Nanobody mutations at the interface with the HigB toxin

The starting design is a 123-residue nanobody (VHH) modelled against a largely helical face of HigB, the RelE-like toxin of a type II HigAB toxin-antitoxin system from Gammaproteobacteria.

Target sequence: MKVVATHRLAEAKEKFPASKTALDGWFRIMNFTDFPSELALRQSFAEMRNSGNEYWFLVPGTTLLLKAMINFKAQVAMVKDIRPGVL

Starting design: QVQLVESGGGLVQAGGSLRLSCAASGRVTSNTDYAWFRQAPGKEREFVAAVFSDGDKFYADSVKGRFTISRDNAKNTVFLQMNSLKPEDTAVYYCAARLSSGDSYSSSGKKYWGQGTQVTVSS

A model of the two together, with the target as the first chain:
């Protein structure tokens, strides 16, 4: 799935340097994998929630929530926000 | 060019184990990322596991705790140890590779696929 607006990932790595590896890991999986559906995402990301096409991921091993807009037909994930939080 | 050849598939009873291997050749380095995917008849190809160039691993929730991915960079080989196999694990298993972008968020880099190896789990 193509990940866009990746400047927000770069900014989050600067703000939360201890989470750099985890943020890169989320990008790598999303970029490497062709997730065809919400069900396919849930098989890979146990700690996620969605409302419509907005998705929240608890970045594995961190306290960071990553918000993304996901279009499965286009295979695009747009990073919207990354901040500390809970699902 | 990258060439991937899977092996180790076969017929096994439920509760059994198999170890899949994927031999990578061509333009592969220690900076190559690897993954296993599977496709059952009438279903879409689904993600199984990945191992990244820095040694990080990721598993689909459906296989977590049962499957283990590993890599041998000296041999450019990736393994999938499959334990506690179930009939629903029956699929063609594909190895995939992509050159790592390092710390770059580039979406570039062609994915390379093997031809697959059949795993059949009987009850």
């Amino acid at each position: 799935m193509k990940v866009v607006a990746t400047h927000r990932l770069a900014e989050a790595k600067e703000k939360f340097p201890a989470s750099k590896t985890a943020l890169d890991g989320w990008f790598r999986i999303m970029n490497f994998t062709d997730f065809p559906s919400e069900l396919a995402l849930r098989q890979s990301f146990a700690e996620m929630r969605n409302s419509g096409n907005e998705y929240w991921f608890l970045v594995p091993g961190t306290t960071l929530l990553l918000k993304a807009m996901i279009n499965f037909k286009a295979q695009v994930a747009m990073v919207k926000d990354i901040r500390p939080g809970v699902l | 060019q990258v060439q991937l050849v899977e092996s180790g598939g076969g017929l096994v009873q439920a509760g059994g184990s198999l170890r899949l291997s994927c031999a990578a050749s061509g333009r592969v380095t220690s900076n190559t990322d690897y993954a296993w995917f599977r496709q059952a008849p009438g279903k879409e190809r689904e993600f199984v596991a990945a191992v990244f160039s820095d040694g990080d691993k990721f598993y689909a929730d459906s296989v977590k705790g049962r499957f283990t991915i590993s890599r041998d960079n000296a041999k450019n080989t990736v393994f999938l140890q499959m334990n506690s196999l179930k009939p629903e694990d029956t699929a063609v298993y594909y190895c995939a590779a992509r050159l790592s972008s390092g710390d770059s968020y580039s979406s570039s880099g062609k994915k390379y696929w093997g031809q697959g190896t059949q795993v059949t789990v009987s009850s």

Numbering runs sequentially along each chain and follows no antibody scheme. Every structure and binding outcome here is computed rather than measured.

Binder residues A35, R98 and K111 gather around target F32, and K111 also forms a salt bridge with target D34. In CDR2, F52 lies against target R28, D54 pairs with its charge, and F58 touches target I29 and F45. In CDR3, Y105 sits among target T6, L9, A10, K13 and F27. Framework residues add contacts with the target's loops. Each trial mutates the template, meaning the best design so far.

1. The N31K form of the binder is predicted to grip the target about as tightly as the starting design. Neither asparagine nor lysine keeps up a target contact at this CDR1 position, so the added charge seems to have nothing to act on. The template is unchanged.

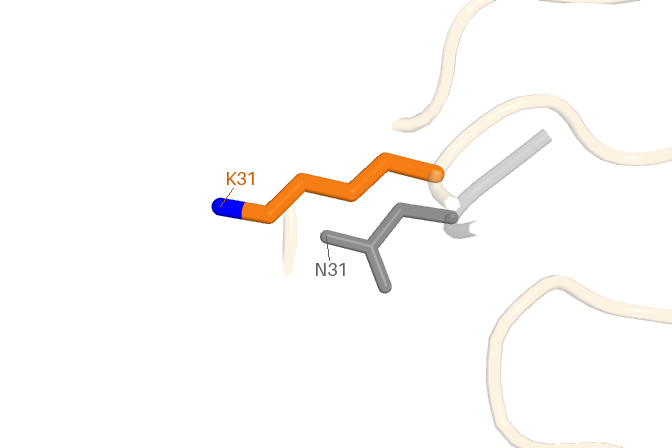
N31K, with the old side chain gray and the new one orange; target residues, blue in other close-ups, are too distant to be drawn. Only one of the repeated predictions is pictured each time, with dashes for its possible hydrogen bonds; only those that persist from model to model count as bonds in the text.

2. For the R98H variant, the predicted strength of binding shrinks sharply. Binder R98 rests against target F32, whereas the histidine variant cannot be placed reliably on the target. A short, rigid ring probably cannot supply the reach of the arginine chain. R98 stays.

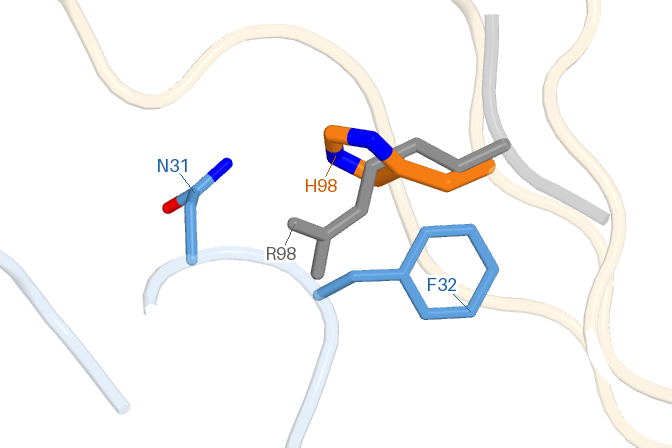
R98H with target N31 and F32.

3. If A96Y/D103W were made, modelled binding would probably be badly compromised. Binder A96 only grazes target F32, binder D103 has no lasting contact, and the variant has no dependable bound structure. Tyrosine may crowd the space around F32, but its effect cannot be separated from that of the tryptophan. Both are dropped.

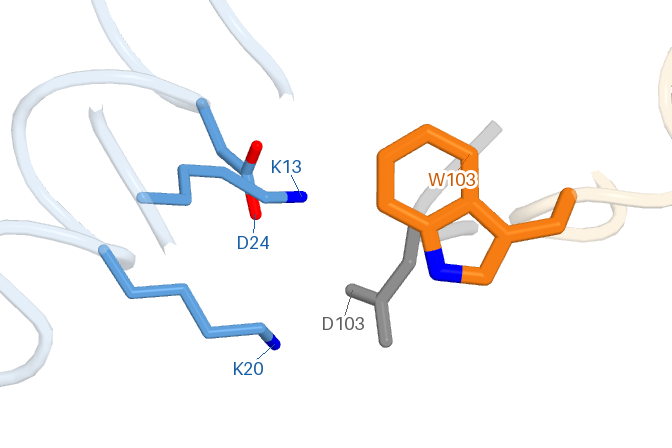
D103W, laid onto the template's pose, with target K13, K20 and D24.

4. The computed affinity of the F58Y variant, set against the template, comes out ahead. Phenylalanine touches target I29 and F45; tyrosine keeps I29, trades F45 for G25 and R28, and hydrogen-bonds to R28. Binder D56 also gains a salbridge to that arginine, and binder F52 reaches target F32. The hydroxyl seems to suit a site where a nonpolar helix surface adjoins a charged side chain. F58Y enters the template.

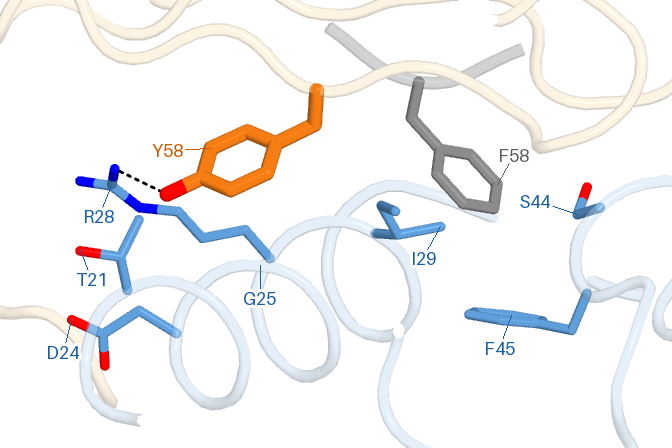
F58Y with target residues including G25, R28, I29 and F45.

5. For S104L, the predicted outcome is a gain of affinity. Serine only brushes target K13, D24 and F27, while leucine settles against D24, F27 and R28. Binder S107 also picks up a backbone hydrogen bond to target N31. Leucine plausibly covers the F27 ring and neighbouring side-chain carbons that serine is too small to bury. S104L is carried forward.

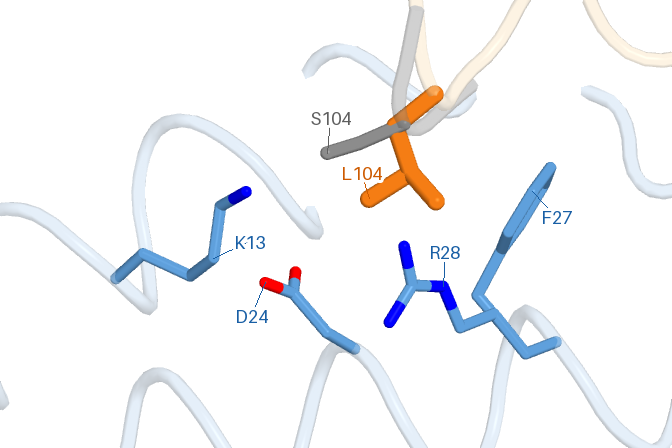
S104L with target K13, D24, F27 and R28.

6. Y58H appears strongly detrimental to predicted binding. Histidine retains target I29 but gives up tyrosine's packing against G25 and R28 and its hydrogen bond to R28. A new contact between binder D33 and target F32 does not compensate. The smaller ring probably falls short of the arginine, and Y58 stays.

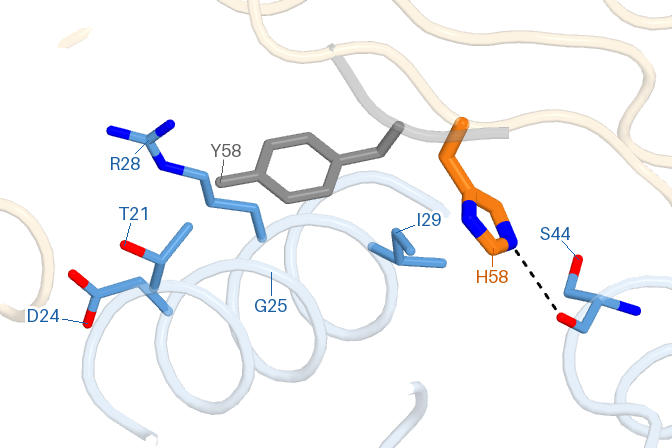
Y58H with target residues including G25, R28 and I29.

7. The N31K/Y105F form is expected to grip the target less tightly. Binder position 31 again makes no stable contact. F105 preserves the packing against target T6, L9 and F27 but lacks the hydroxyl for the hydrogen bond to K13. Since N31K alone changes little in trial 1, that missing bond is the likelier cause. Neither mutation is kept.

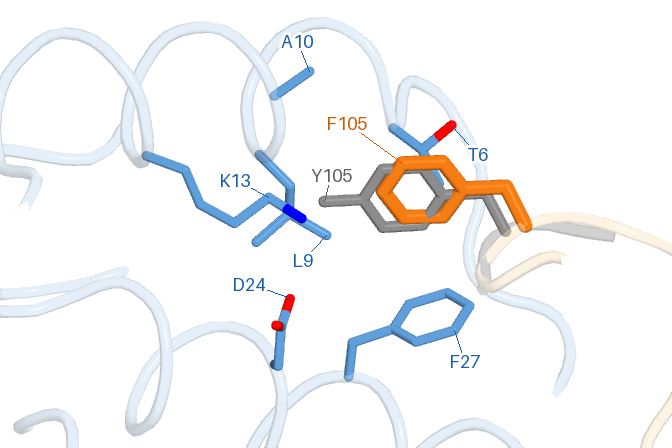
Y105F with target residues including T6, L9, K13 and F27.

8. For the L104W variant, the computed strength of binding shrinks. Tryptophan touches target D24, F27 and R28, just as leucine does, but the backbone hydrogen bond from binder S107 to target N31 disappears. The larger ring finds no new partner and may displace the adjoining stretch of CDR3. L104 stays.

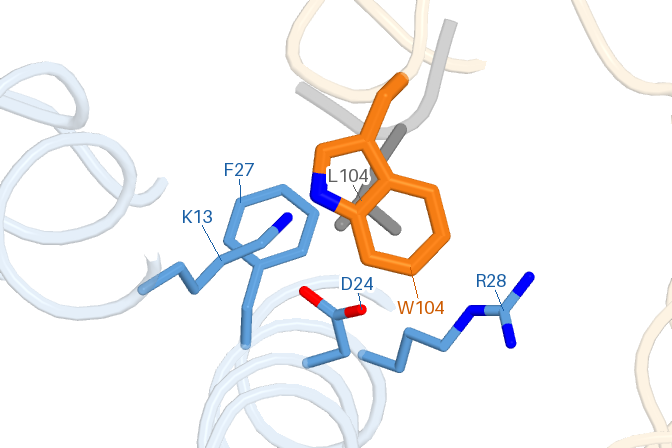
L104W with target K13, D24, F27 and R28.

9. If R98K/K111T were made, modelled binding would probably be much improved. K98 keeps the template arginine's contact with target F32 and its hydrogen bond to the target N31 backbone, and adds packing against N31. T111 still lies against F32 and bonds to its backbone, though the salt bridge to target D34 is gone. Elsewhere, binder E44 moves from target P36 to L39 and A40, and binder F47 gains a backbone hydrogen bond to target S44. Binder Y58 loses target I29, and binder D61 its bond to the target A46 backbone. The shorter side chains may let the framework seat better, but neither mutation can be credited alone. Both enter the template.

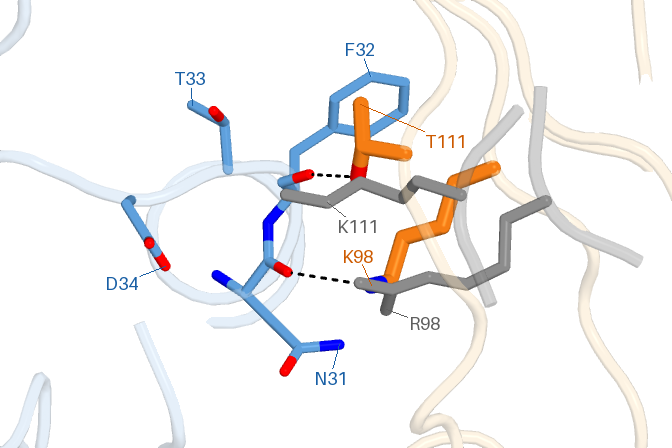
R98K/K111T with target N31, F32, T33 and D34.

10. The predicted affinity of the F52Y variant comes out far behind the template's. Tyrosine keeps the contacts with target R28 and F32 and adds a hydrogen bond to the R28 backbone. Binder Y105 gains one to target D24, while binder F47 loses its packing against target S44. These contacts do not explain so large a loss. F52 stays.

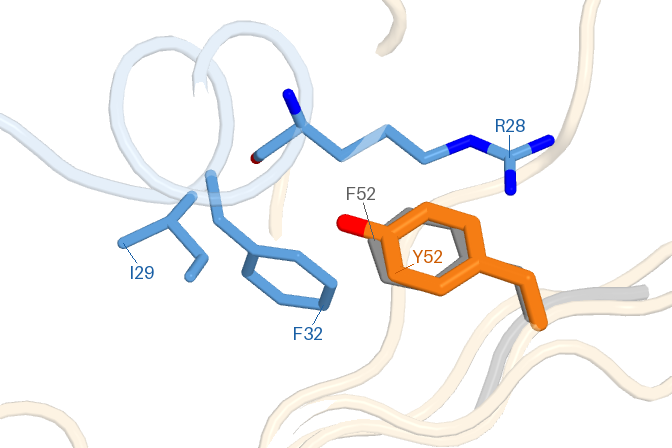
F52Y with target R28, I29 and F32.

11. For Y34T/Y105T, the predicted outcome is a large loss of affinity. Binder position 34 only skims target F32 in either form. Y105 covers target T6, L9, A10 and F27 and bonds to K13, whereas T105 scarcely reaches T6. Binder Y58 also lets go of target T21, and binder F47 stops packing against target S44. Losing the ring at 105 is a plausible cause, although Y34T may contribute. Both are dropped.

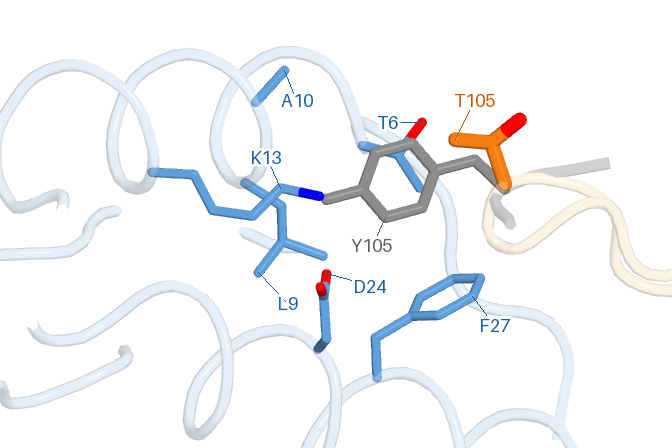
Y105T with target residues including T6, L9, A10, K13 and F27.

12. T111M appears highly detrimental to computed binding. Methionine still touches target F32 but makes no hydrogen bond to its backbone. Binder Y58 regains target I29, while the framework contacts gained in trial 9 are lost. Threonine and lysine both have a side-chain hydrogen-bond donor and methionine has none, which suggests that packing alone is insufficient here. T111 stays.

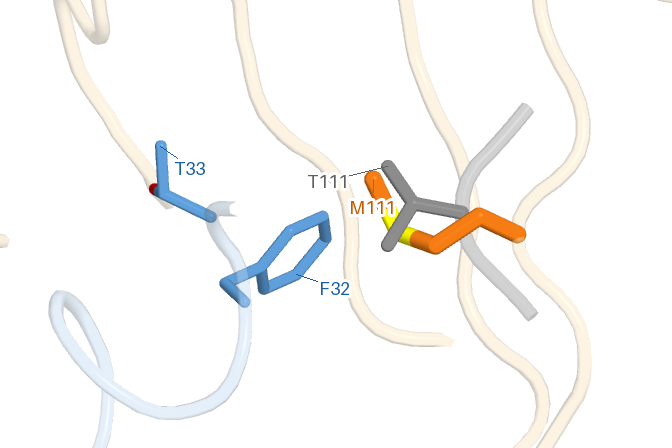
T111M with target F32 and T33.

13. The T111W form is predicted to grip the target far less tightly. Threonine fits against target F32 and bonds to its backbone, but with tryptophan no trustworthy arrangement of the complex emerges. The broad, rigid ring is probably too bulky for this spot. The template is unchanged.

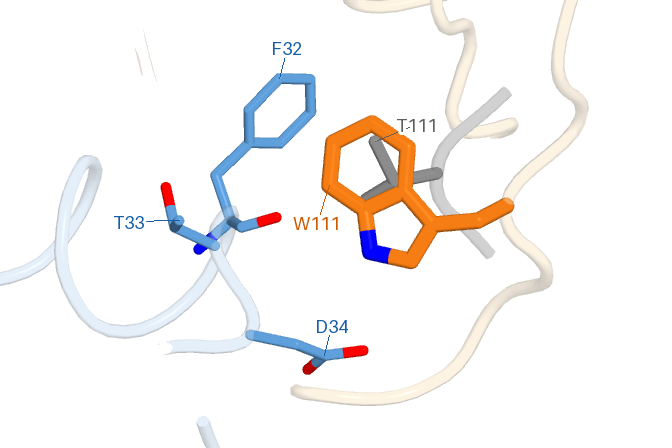
T111W with target F32, T33 and D34.

14. For the Y58T/L104W variant, the expected strength of binding falls steeply. In the template, Y58 lies along target T21, G25 and R28, bonding to R28 and the T21 backbone, and L104 covers target D24, F27 and R28. The variant's placement is too uncertain to assign contacts. L104W is already unfavorable in trial 8, and threonine probably adds to the damage by lacking tyrosine's reach. Neither is kept.

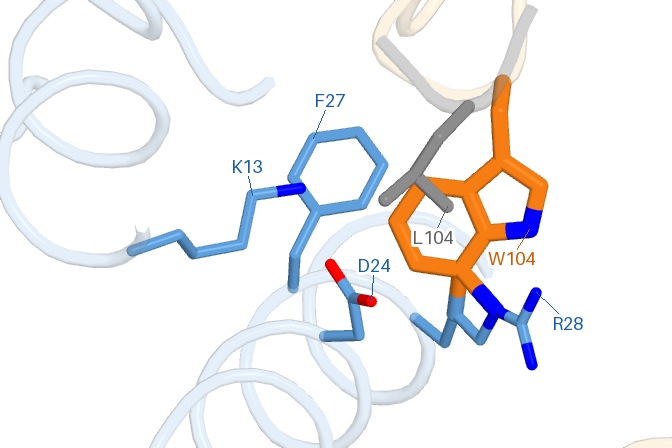
L104W with target K13, D24, F27 and R28.

15. If Y58E were made, modelled binding would probably be severely compromised. Glutamate could in principle pair with target R28, yet the variant finds no convincing position on the target. Charge apparently cannot replace a ring that both spans target T21, G25 and R28 and presents a hydroxyl. Y58 stays.

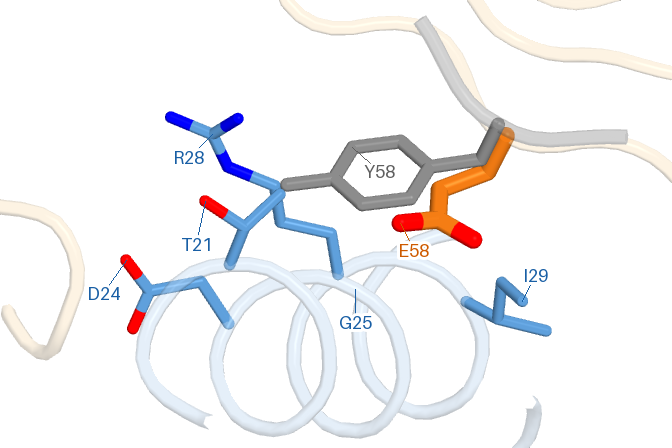
Y58E with target T21, D24, G25, R28 and I29.

16. The computed affinity of the A35L variant comes out well behind the template's, by a large margin. The methyl group of binder A35 already meets target F32, and the leucine variant cannot be placed with confidence. The longer side chain likely occupies room that F32 needs. A35 stays.

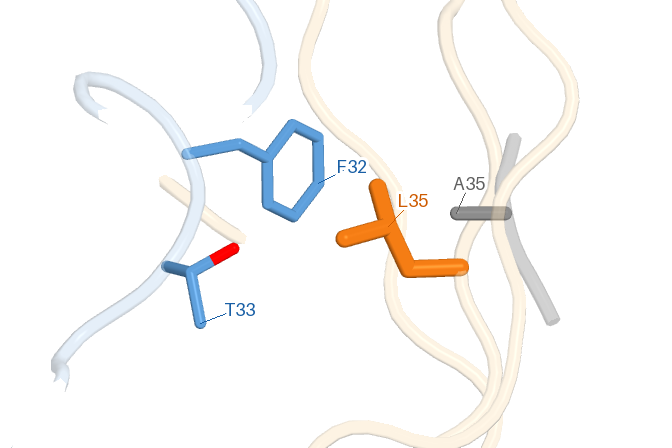
A35L with target F32 and T33.

17. For F52L, the predicted outcome is a major loss of affinity. Binder F52 touches both target R28 and F32, while the leucine variant yields no reliable complex. A flat aromatic face can suit both an arginine and another ring, so hydrophobicity alone is probably not enough. The mutation is dropped.

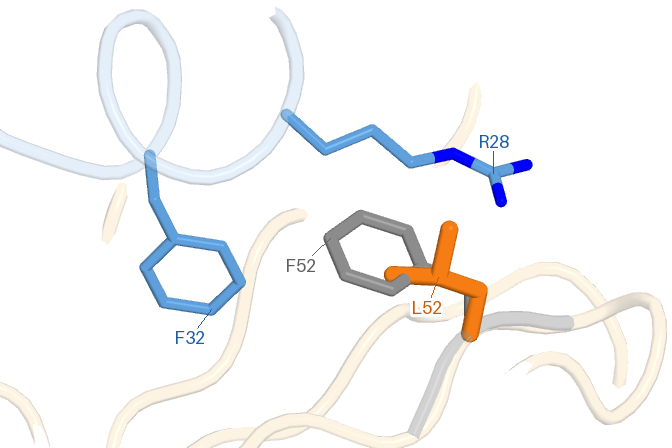
F52L, laid onto the template's pose, with target R28 and F32.

18. D54W/A97E appears very detrimental to predicted binding. Binder D54 forms a salt bridge with target R28, binder A97 lies at the fringe of target F32, and the variant's bound position is unresolved. Tryptophan removes a charge partner, and glutamate may put a charge in a cramped, nonpolar place. Either could be responsible, and neither is kept.

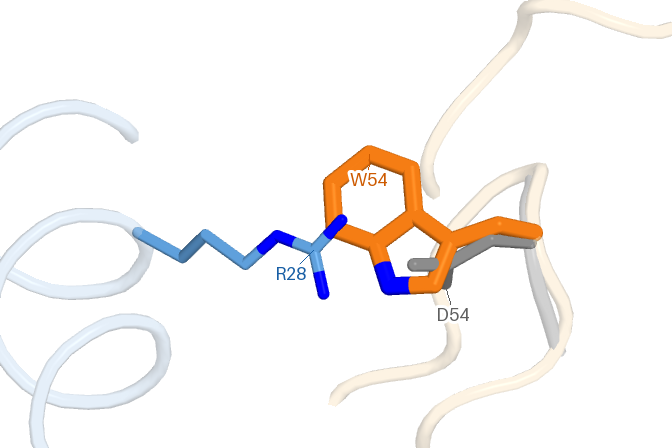
D54W, laid onto the template's pose, with target R28.

19. The F52K form is expected to grip the target much less tightly. It removes the ring that lies against target R28 and F32, and no credible bound structure results. Lysine probably packs less well and brings a positive charge close to that of R28. F52 stays.

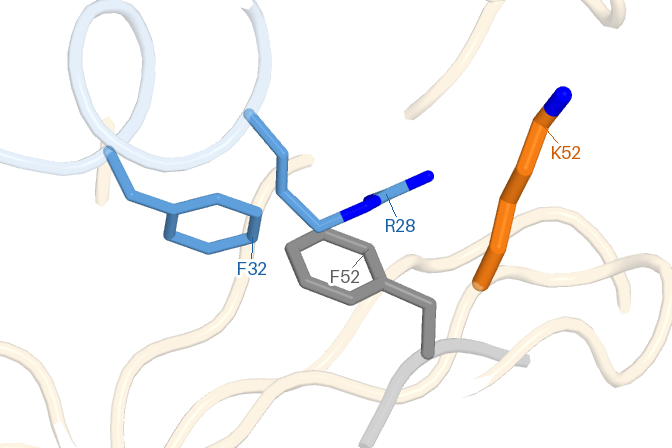
F52K with target R28 and F32.

The best design overall is the template from trial 9, which carries F58Y/R98K/S104L/K111T. It is predicted to bind far better than the starting design, and its interface is modelled with confidence.

Final design: QVQLVESGGGLVQAGGSLRLSCAASGRVTSNTDYAWFRQAPGKEREFVAAVFSDGDKYYADSVKGRFTISRDNAKNTVFLQMNSLKPEDTAVYYCAAKLSSGDLYSSSGKTYWGQGTQVTVSS

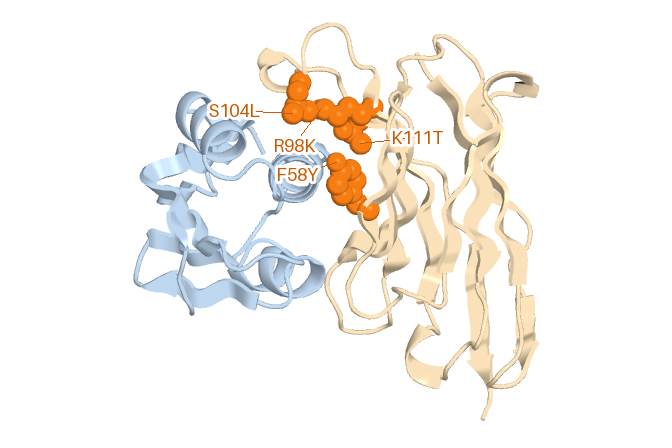
The final complex, with the target pale blue, the binder pale orange and the side chains of F58Y/R98K/S104L/K111T as orange spheres.

The predictions favor a binder that closely surrounds target F32 and R28. Around F32, they prefer small binder residues at 35 and probably 96, together with K98 and T111, which hydrogen-bond to the target backbone and whose benefit is seen only as a pair. Binder position 52 touches both F32 and R28, and phenylalanine there far outperforms tyrosine, leucine and lysine. R28 is also served by the negative charges of binder D54 and D56 and by the ring and hydroxyl of Y58. Near target F27, the preference is for a medium-sized hydrophobic side chain at binder position 104 and a tyrosine at 105 that reaches target K13.

The predictions argue against extra bulk at binder position 35, histidine at 98, tryptophan at 104, large nonpolar side chains at 111, and replacements that strip the ring or hydroxyl from Y58 or Y105.